Q: The target is TsaE, a tRNA threonylcarbamoyladenosine biosynthesis protein from Bacteroidota.

Target sequence: MEWICTDLSQLDSISAEIIKLSKSKKIAFHASMGAGKTTLIKSICKELKVIDVVKSPTFSIVNEYISEINGKIYHFDFYRLEDKSEAYDIGVESYFDSSAYSFVEWPSLIGDLLPSDFAHIYIDVEKEKRIIKLVFND

Starting minibinder: MLSEKELAKLRFKEFLRRQGKEFYEELAKKKAEGEKSGNMEEYEKERDRMARENERYVMDARAEHRKAIQ

The two are predicted to dock like this:
Amino acid sequence: MEWICTDLSQLDSISAEIIKLSKSKKIAFHASMGAGKTTLIKSICKELKVIDVVKSPTFSIVNEYISEINGKIYHFDFYRLEDKSEAYDIGVESYFDSSAYSFVEWPSLIGDLLPSDFAHIYIDVEKEKRIIKLVFND
Amino acid sequence: MLSEKELAKLRFKEFLRRQGKEFYEELAKKKAEGEKSGNMEEYEKERDRMARENERYVMDARAEHRKAIQ
Repeated sequence: MEWICTDLSQLDSISAEIIKLSKSKKIAFHASMGAGKTTLIKSICKELKVIDVVKSPTFSIVNEYISEINGKIYHFDFYRLEDKSEAYDIGVESYFDSSAYSFVEWPSLIGDLLPSDFAHIYIDVEKEKRIIKLVFND
Repeated sequence: MLSEKELAKLRFKEFLRRQGKEFYEELAKKKAEGEKSGNMEEYEKERDRMARENERYVMDARAEHRKAIQ
């Protein structure tokens, strides 16, 4: 499934479709820094009625949010990892085994610790627009 | 006897494991160089470049893997 986003006002409907169409609550976000990963995660969290301030957990590796309609949501950012063992030490596998949503930024930095049953979102920047793609099957 | 799909999945898991190992080995080397030279700003720039290149590299590999298991 693919969307073209030229304006931030489109993110609400795109996020609602992602929630509806995703086969998994575990979603990995693939894009370069500045491509809009955190902005899209904020929009998805808004659709899930998250009551917390959503921001990238650059220093904490993981943030926990409360969704009024889905319970707990986990938001990971692996950008600052200096060793893959750091993800293992915080128990990332237990988070991914839970029934909660997990949103993962920089999934490549945990390598094979990312389960194969995640949904995947790709964000490509083309001039003034973003192309958002939702993919399954790994 | 493993199917072609099962073999492809094992190969991709091994790729992710090897790529992760190589990334962090190189990152540790760059960090040590920055500490020795006292130029940690250069290390941060190299980490940013390496992380962006790694993300693209793994994204491309994942796309090829998906084709192989269709």

A: All structures and binding effects here are computational predictions, not experimental measurements.

Q: The first round makes the binder swaps R47Q and D48N. In the second helix, R47 hydrogen-bonds to the backbone of target Y79 and L81 and lies against R80, while D48 hydrogen-bonds to Y79. What happens?

A: The pair is predicted to impair binding sharply, and no reliable pose emerges. Neutral amides may be poor substitutes for these charged groups. The starting design remains the template, the best so far.

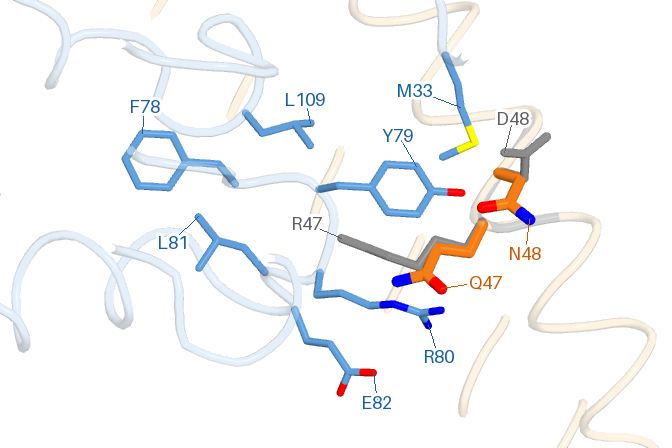
R47Q and D48N overlaid on the earlier pose near target Y79, R80 and L81, with old side chains gray, new ones orange and target residues blue. Here and below, any dashes link polar atoms that lie close in one sampled model; only those that persist from model to model count as bonds in the text.

Q: What about L16I with Y43N? L16, in the first helix, rests on target G111 and D112; Y43, in the second, grazes E82.

A: Predicted binding is much weaker. The binder sits differently, with I16 on target I90 and N43 making no lasting contact. Branching near the backbone may fit poorly at 16.

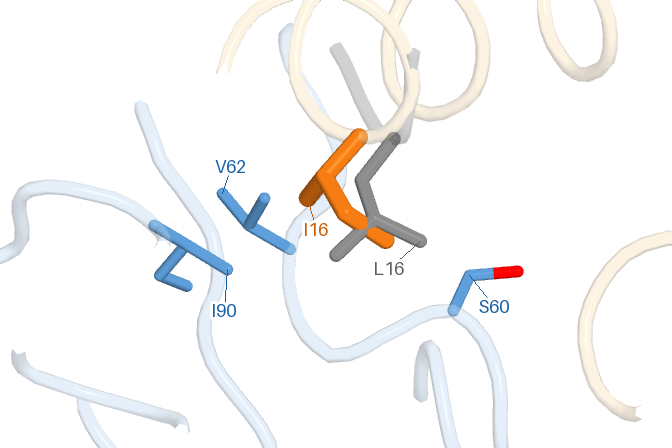
L16I near target S60, V62 and I90, with the old binder overlaid on the new pose.

Q: And F23L, E55D and R56H? F23 covers target L109, E55 lies against W106 and hydrogen-bonds to S108, and R56 brushes D124.

A: These are predicted to impair binding greatly. L23 hardly reaches L109, D55 loses the bond to S108's backbone, and H56 has no stable partner. Shorter side chains may loosen the fit.

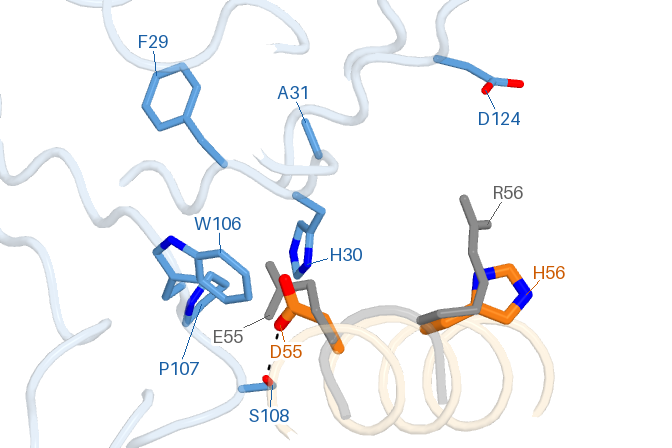
E55D and R56H near target W106, S108 and D124.

Q: Y43F and A51M come next. Y43 skims target E82, and A51, in the second helix, touches Y79.

A: A large impairment is predicted. M51 reaches target Y79, W106 and L109, but binder F43, L27 and K31 lose contact with E82, which may outweigh the added packing.

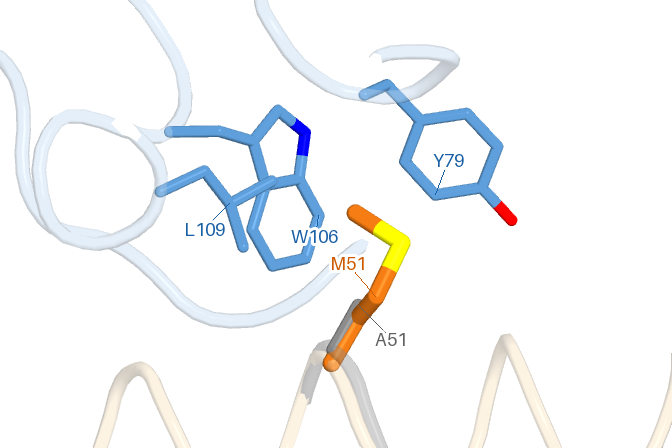
A51M beside target Y79, W106 and L109.

Q: How about A51I with N54F? A51 touches target Y79, and N54 hydrogen-bonds to S108.

A: This is predicted to improve binding and becomes the template. I51 meets Y79 and W106, while F54 lies over S108 and L109. Covering more of this largely hydrophobic patch probably helps, though neither swap is tested alone.

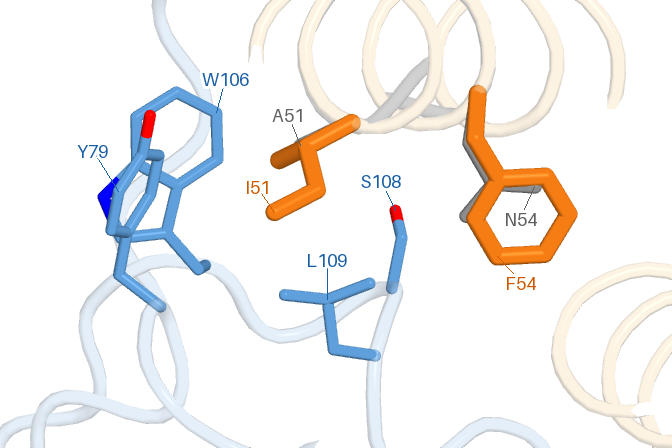
A51I and N54F beside target Y79, W106, S108 and L109.

Q: What do R17Y and Y24E do? In the first helix, R17 touches target D112; Y24 spans L81 through K84 and hydrogen-bonds to L109's backbone.

A: They are predicted to impair binding severely, leaving no trustworthy pose. Plausibly, glutamate cannot replace the ring's packing and is repelled by target E82 and D83.

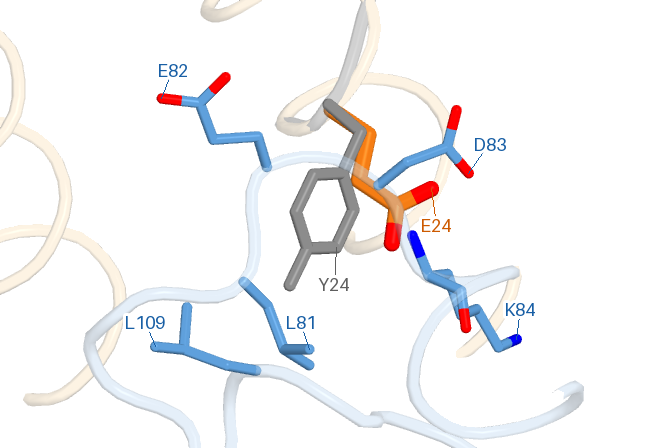
Y24E overlaid on the earlier pose near target L81 through K84 and L109.

Q: Consider L16Q, Y43N and R66L. L16 rests on target G111 and D112, and Y43 grazes E82. R66, late in the second helix, hydrogen-bonds to Y122 and touches V135.

A: Computed binding falls steeply. Q16 bonds to G111's backbone but leaves D112, N43 has no lasting partner, and L66 lies against V135 and N137. Leucine cannot hydrogen-bond to Y122, which may contribute.

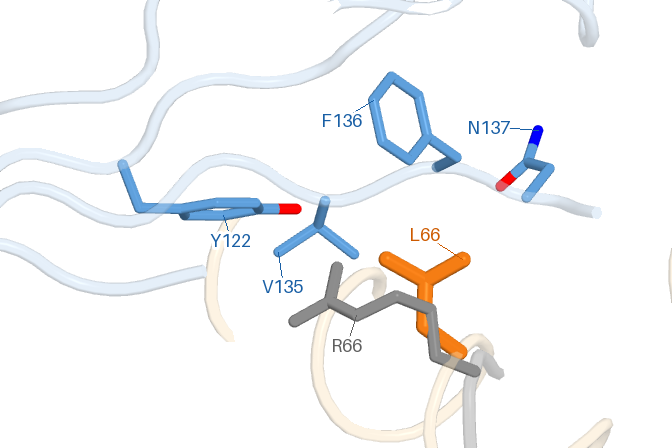
R66L near target Y122, V135 and N137.

Q: And F23M with E55Q? F23 covers target L109, while E55 touches W106 and bonds to S108.

A: The prediction is a major impairment, with no dependable pose. Losing the ring at 23 or the charge at 55 could be responsible.

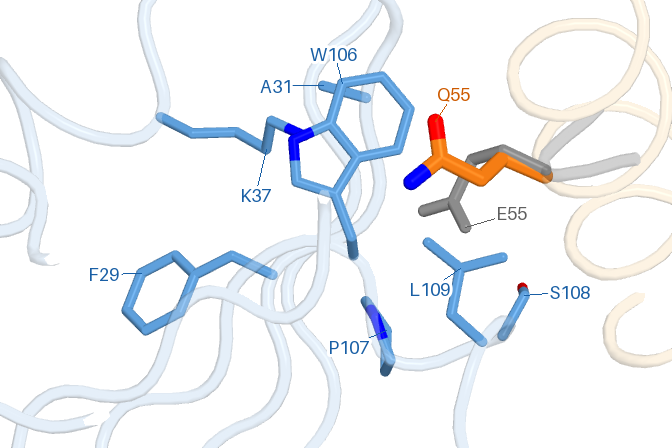
E55Q overlaid on the earlier pose near target W106, P107 and S108.

Q: What of L16V with Y43F? The template's L16 meets target G111 and D112, and Y43 just reaches E82.

A: Again, the swaps are predicted to impair binding heavily. V16 keeps only G111, and F43 has no steady contact. Every variant at 43 has fared badly, so that tyrosine may matter more than its faint contact suggests, though it never changes alone.

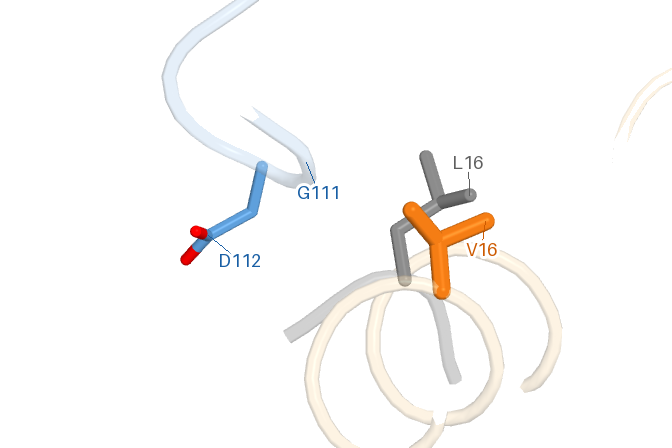
L16V beside target G111 and D112.

Q: Next are R52Q and M59I, in the second helix. R52 has no regular partner; M59 lies against target H30, A31 and Y122.

A: Binding is predicted to improve, making this the template. Q52 brushes target M33 and W106, I59 keeps H30 and Y122, and binder R62 gains H30. These small shifts do not clearly explain the gain.

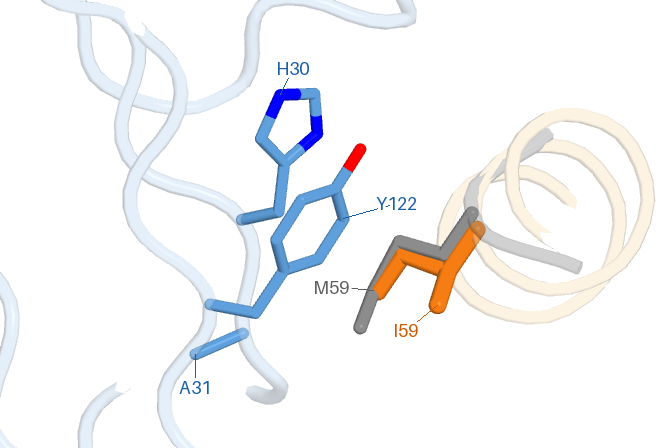
M59I beside target H30, A31 and Y122.

Q: What about R47V and R66E? R47 now bonds to the backbone of target Y79 through L81 and forms a salt bridge with E82. R66 bonds to Y122 and touches D138.

A: Predicted binding suffers badly, and no convincing pose remains. Valine's side chain cannot donate hydrogen bonds, and glutamate may repel D138.

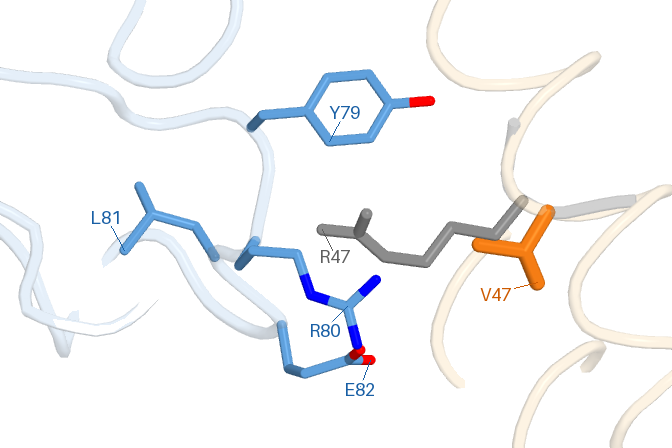
R47V overlaid on the earlier pose near target Y79 through E82.

Q: And R47N, D48S and R66M? R47 holds the target's Y79 to E82 loop, D48 bonds to Y79, and R66 bonds to Y122.

A: Together they are predicted to impair binding strongly. S48 still bonds to Y79, but N47 lets go of the loop and M66 shifts to target H120 and N137. Losing the arginines' reach and hydrogen bonds is the likelier cause.

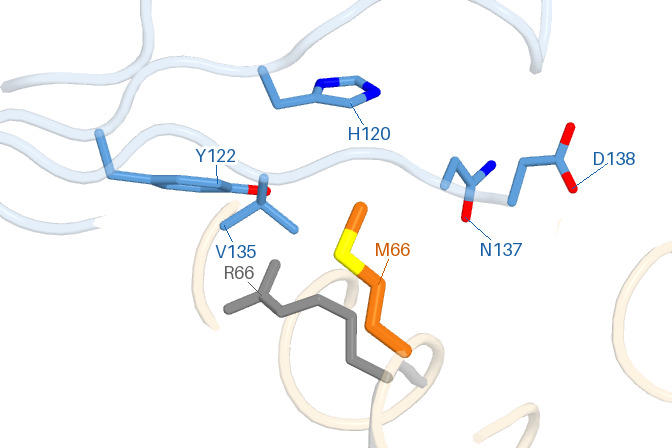
R66M near target H120, Y122 and N137.

Q: Now come G20T, Y24W and V58S. G20 has no stable contact, Y24 spans target L81 through K84 and bonds to L109's backbone, and V58 touches S108.

A: The trio is predicted to improve binding and is carried forward. T20 reaches target G111, and W24 keeps the tyrosine's contacts while also packing against L109. S58 only skims S108, so the added bulk in the first helix seems the likelier source.

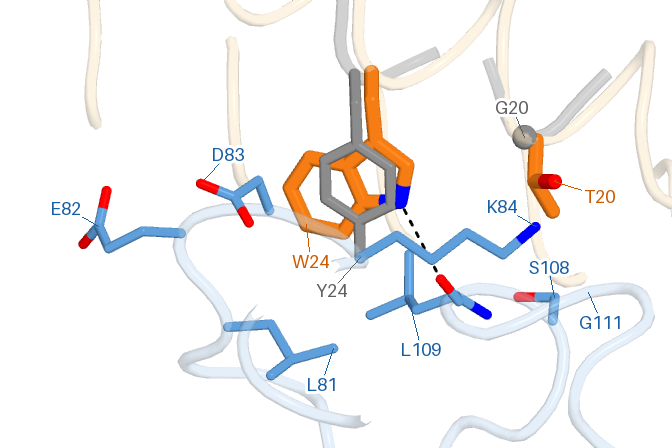
Y24W and G20T near target L81 through K84, L109 and G111.

Q: What do D48E and E55D bring? D48 bonds to target Y79; E55 touches W106 and bonds to S108's side chain and backbone.

A: Predicted binding is about unchanged, so the template stays. E48 merely brushes M33 and Y79, and D55 loses the backbone bond, while binder T20 gains a bond to target K84. Both acids apparently tolerate a change in length here, suggesting that E55D alone does not explain its earlier round.

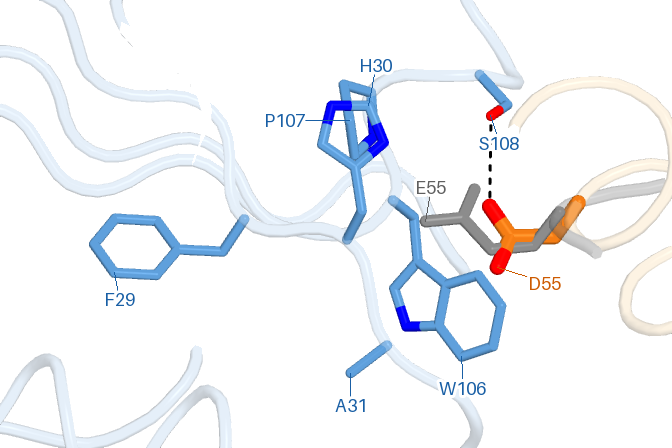
E55D beside target W106, P107 and S108.

Q: And I51V with F54N? I51 meets target Y79, W106 and L109, and F54 rests on S108.

A: The predictions show little difference, and the template is kept. V51 retains all three partners, and N54 hydrogen-bonds to S108. This hints that a branched hydrophobic residue at 51 matters more than a ring at 54.

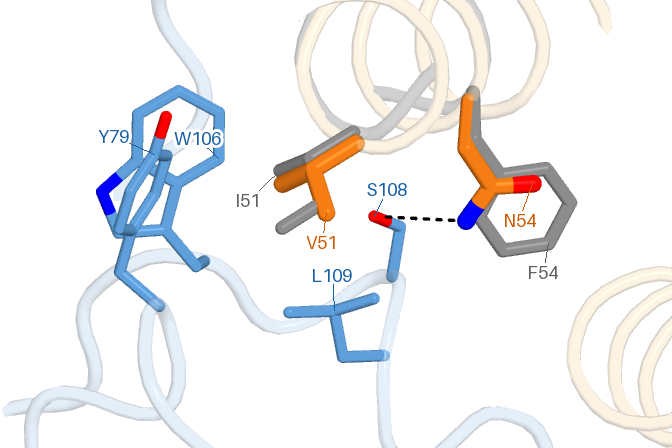
I51V and F54N beside target Y79, W106, S108 and L109.

Q: How do R47K and F54M fare? R47 bonds to the backbone of target Y79 and L81, and F54 lies on S108.

A: They are predicted to impair binding greatly. The pose shifts, K47 has no lasting contact, and M54 lands on target F59. Charge alone seems insufficient at 47, perhaps because arginine's broad tip can bridge several backbone oxygens.

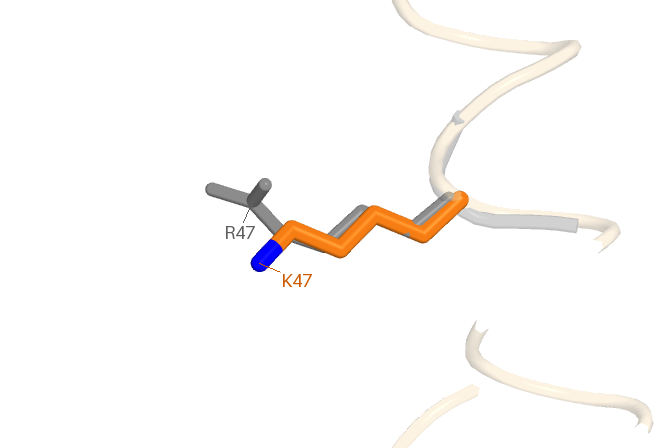
R47K, with the old binder overlaid on the new pose.

Q: What about K31E with R47P? K31 forms a salt bridge with target E82, and R47 bonds to the backbone of Y79 and L81.

A: A severe impairment is predicted, with no reliable pose. E31 would face a like charge, while proline removes the hydrogen bonds and may kink the helix.

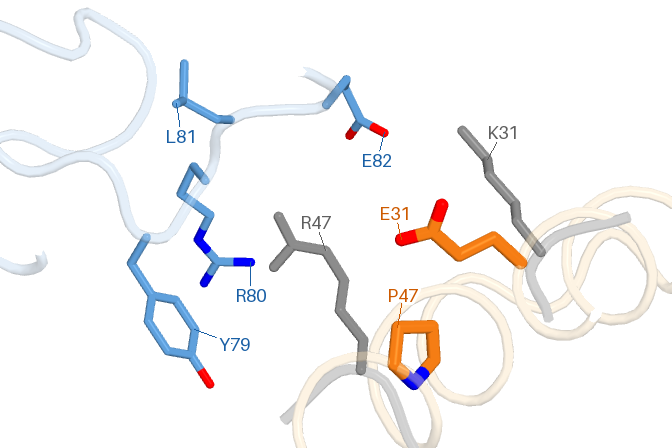
R47P and K31E overlaid on the earlier pose near target Y79 through E82.

Q: Which design is best overall?

A: The template carrying G20T, Y24W, A51I, R52Q, N54F, V58S and M59I. It has a confidently modelled interface and is predicted to bind far better than the start.

Final sequence: MLSEKELAKLRFKEFLRRQTKEFWEELAKKKAEGEKSGNMEEYEKERDRMIQEFERYSIDARAEHRKAIQ

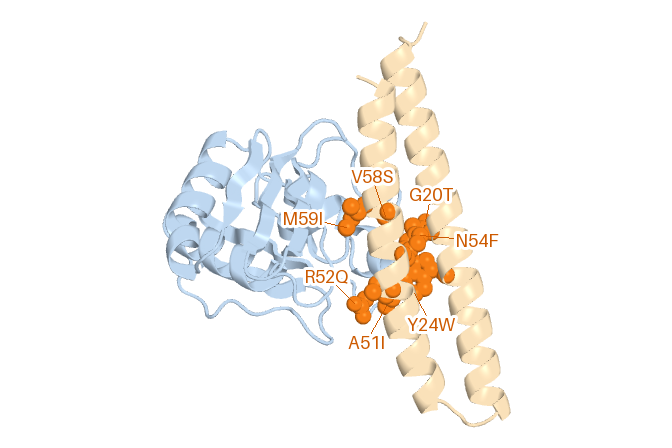
The final complex, with the target pale blue, the binder pale orange and the changed side chains as orange spheres.

Q: What does this target want from a binder?

A: The predictions favor hydrophobic cover around target Y79, W106 and L109, from a branched residue at binder 51 and aromatic rings at 23 and 24. L16 and T20 meet target G111, and I59 meets H30 and Y122. Around these, they favor R47 for the backbone of the target's Y79 to L81 loop, K31 for E82, R62 and R66 for D138 and Y122, and an acid at 55 for S108. Binder positions 48 and 54 allow some variation.

Because swaps always come in groups, individual effects remain inferences. Still, the predictions argue against replacing binder R47, R66, L16, F23 or Y43, and against putting acids at 24, 31 or 66, where they would face the target's own.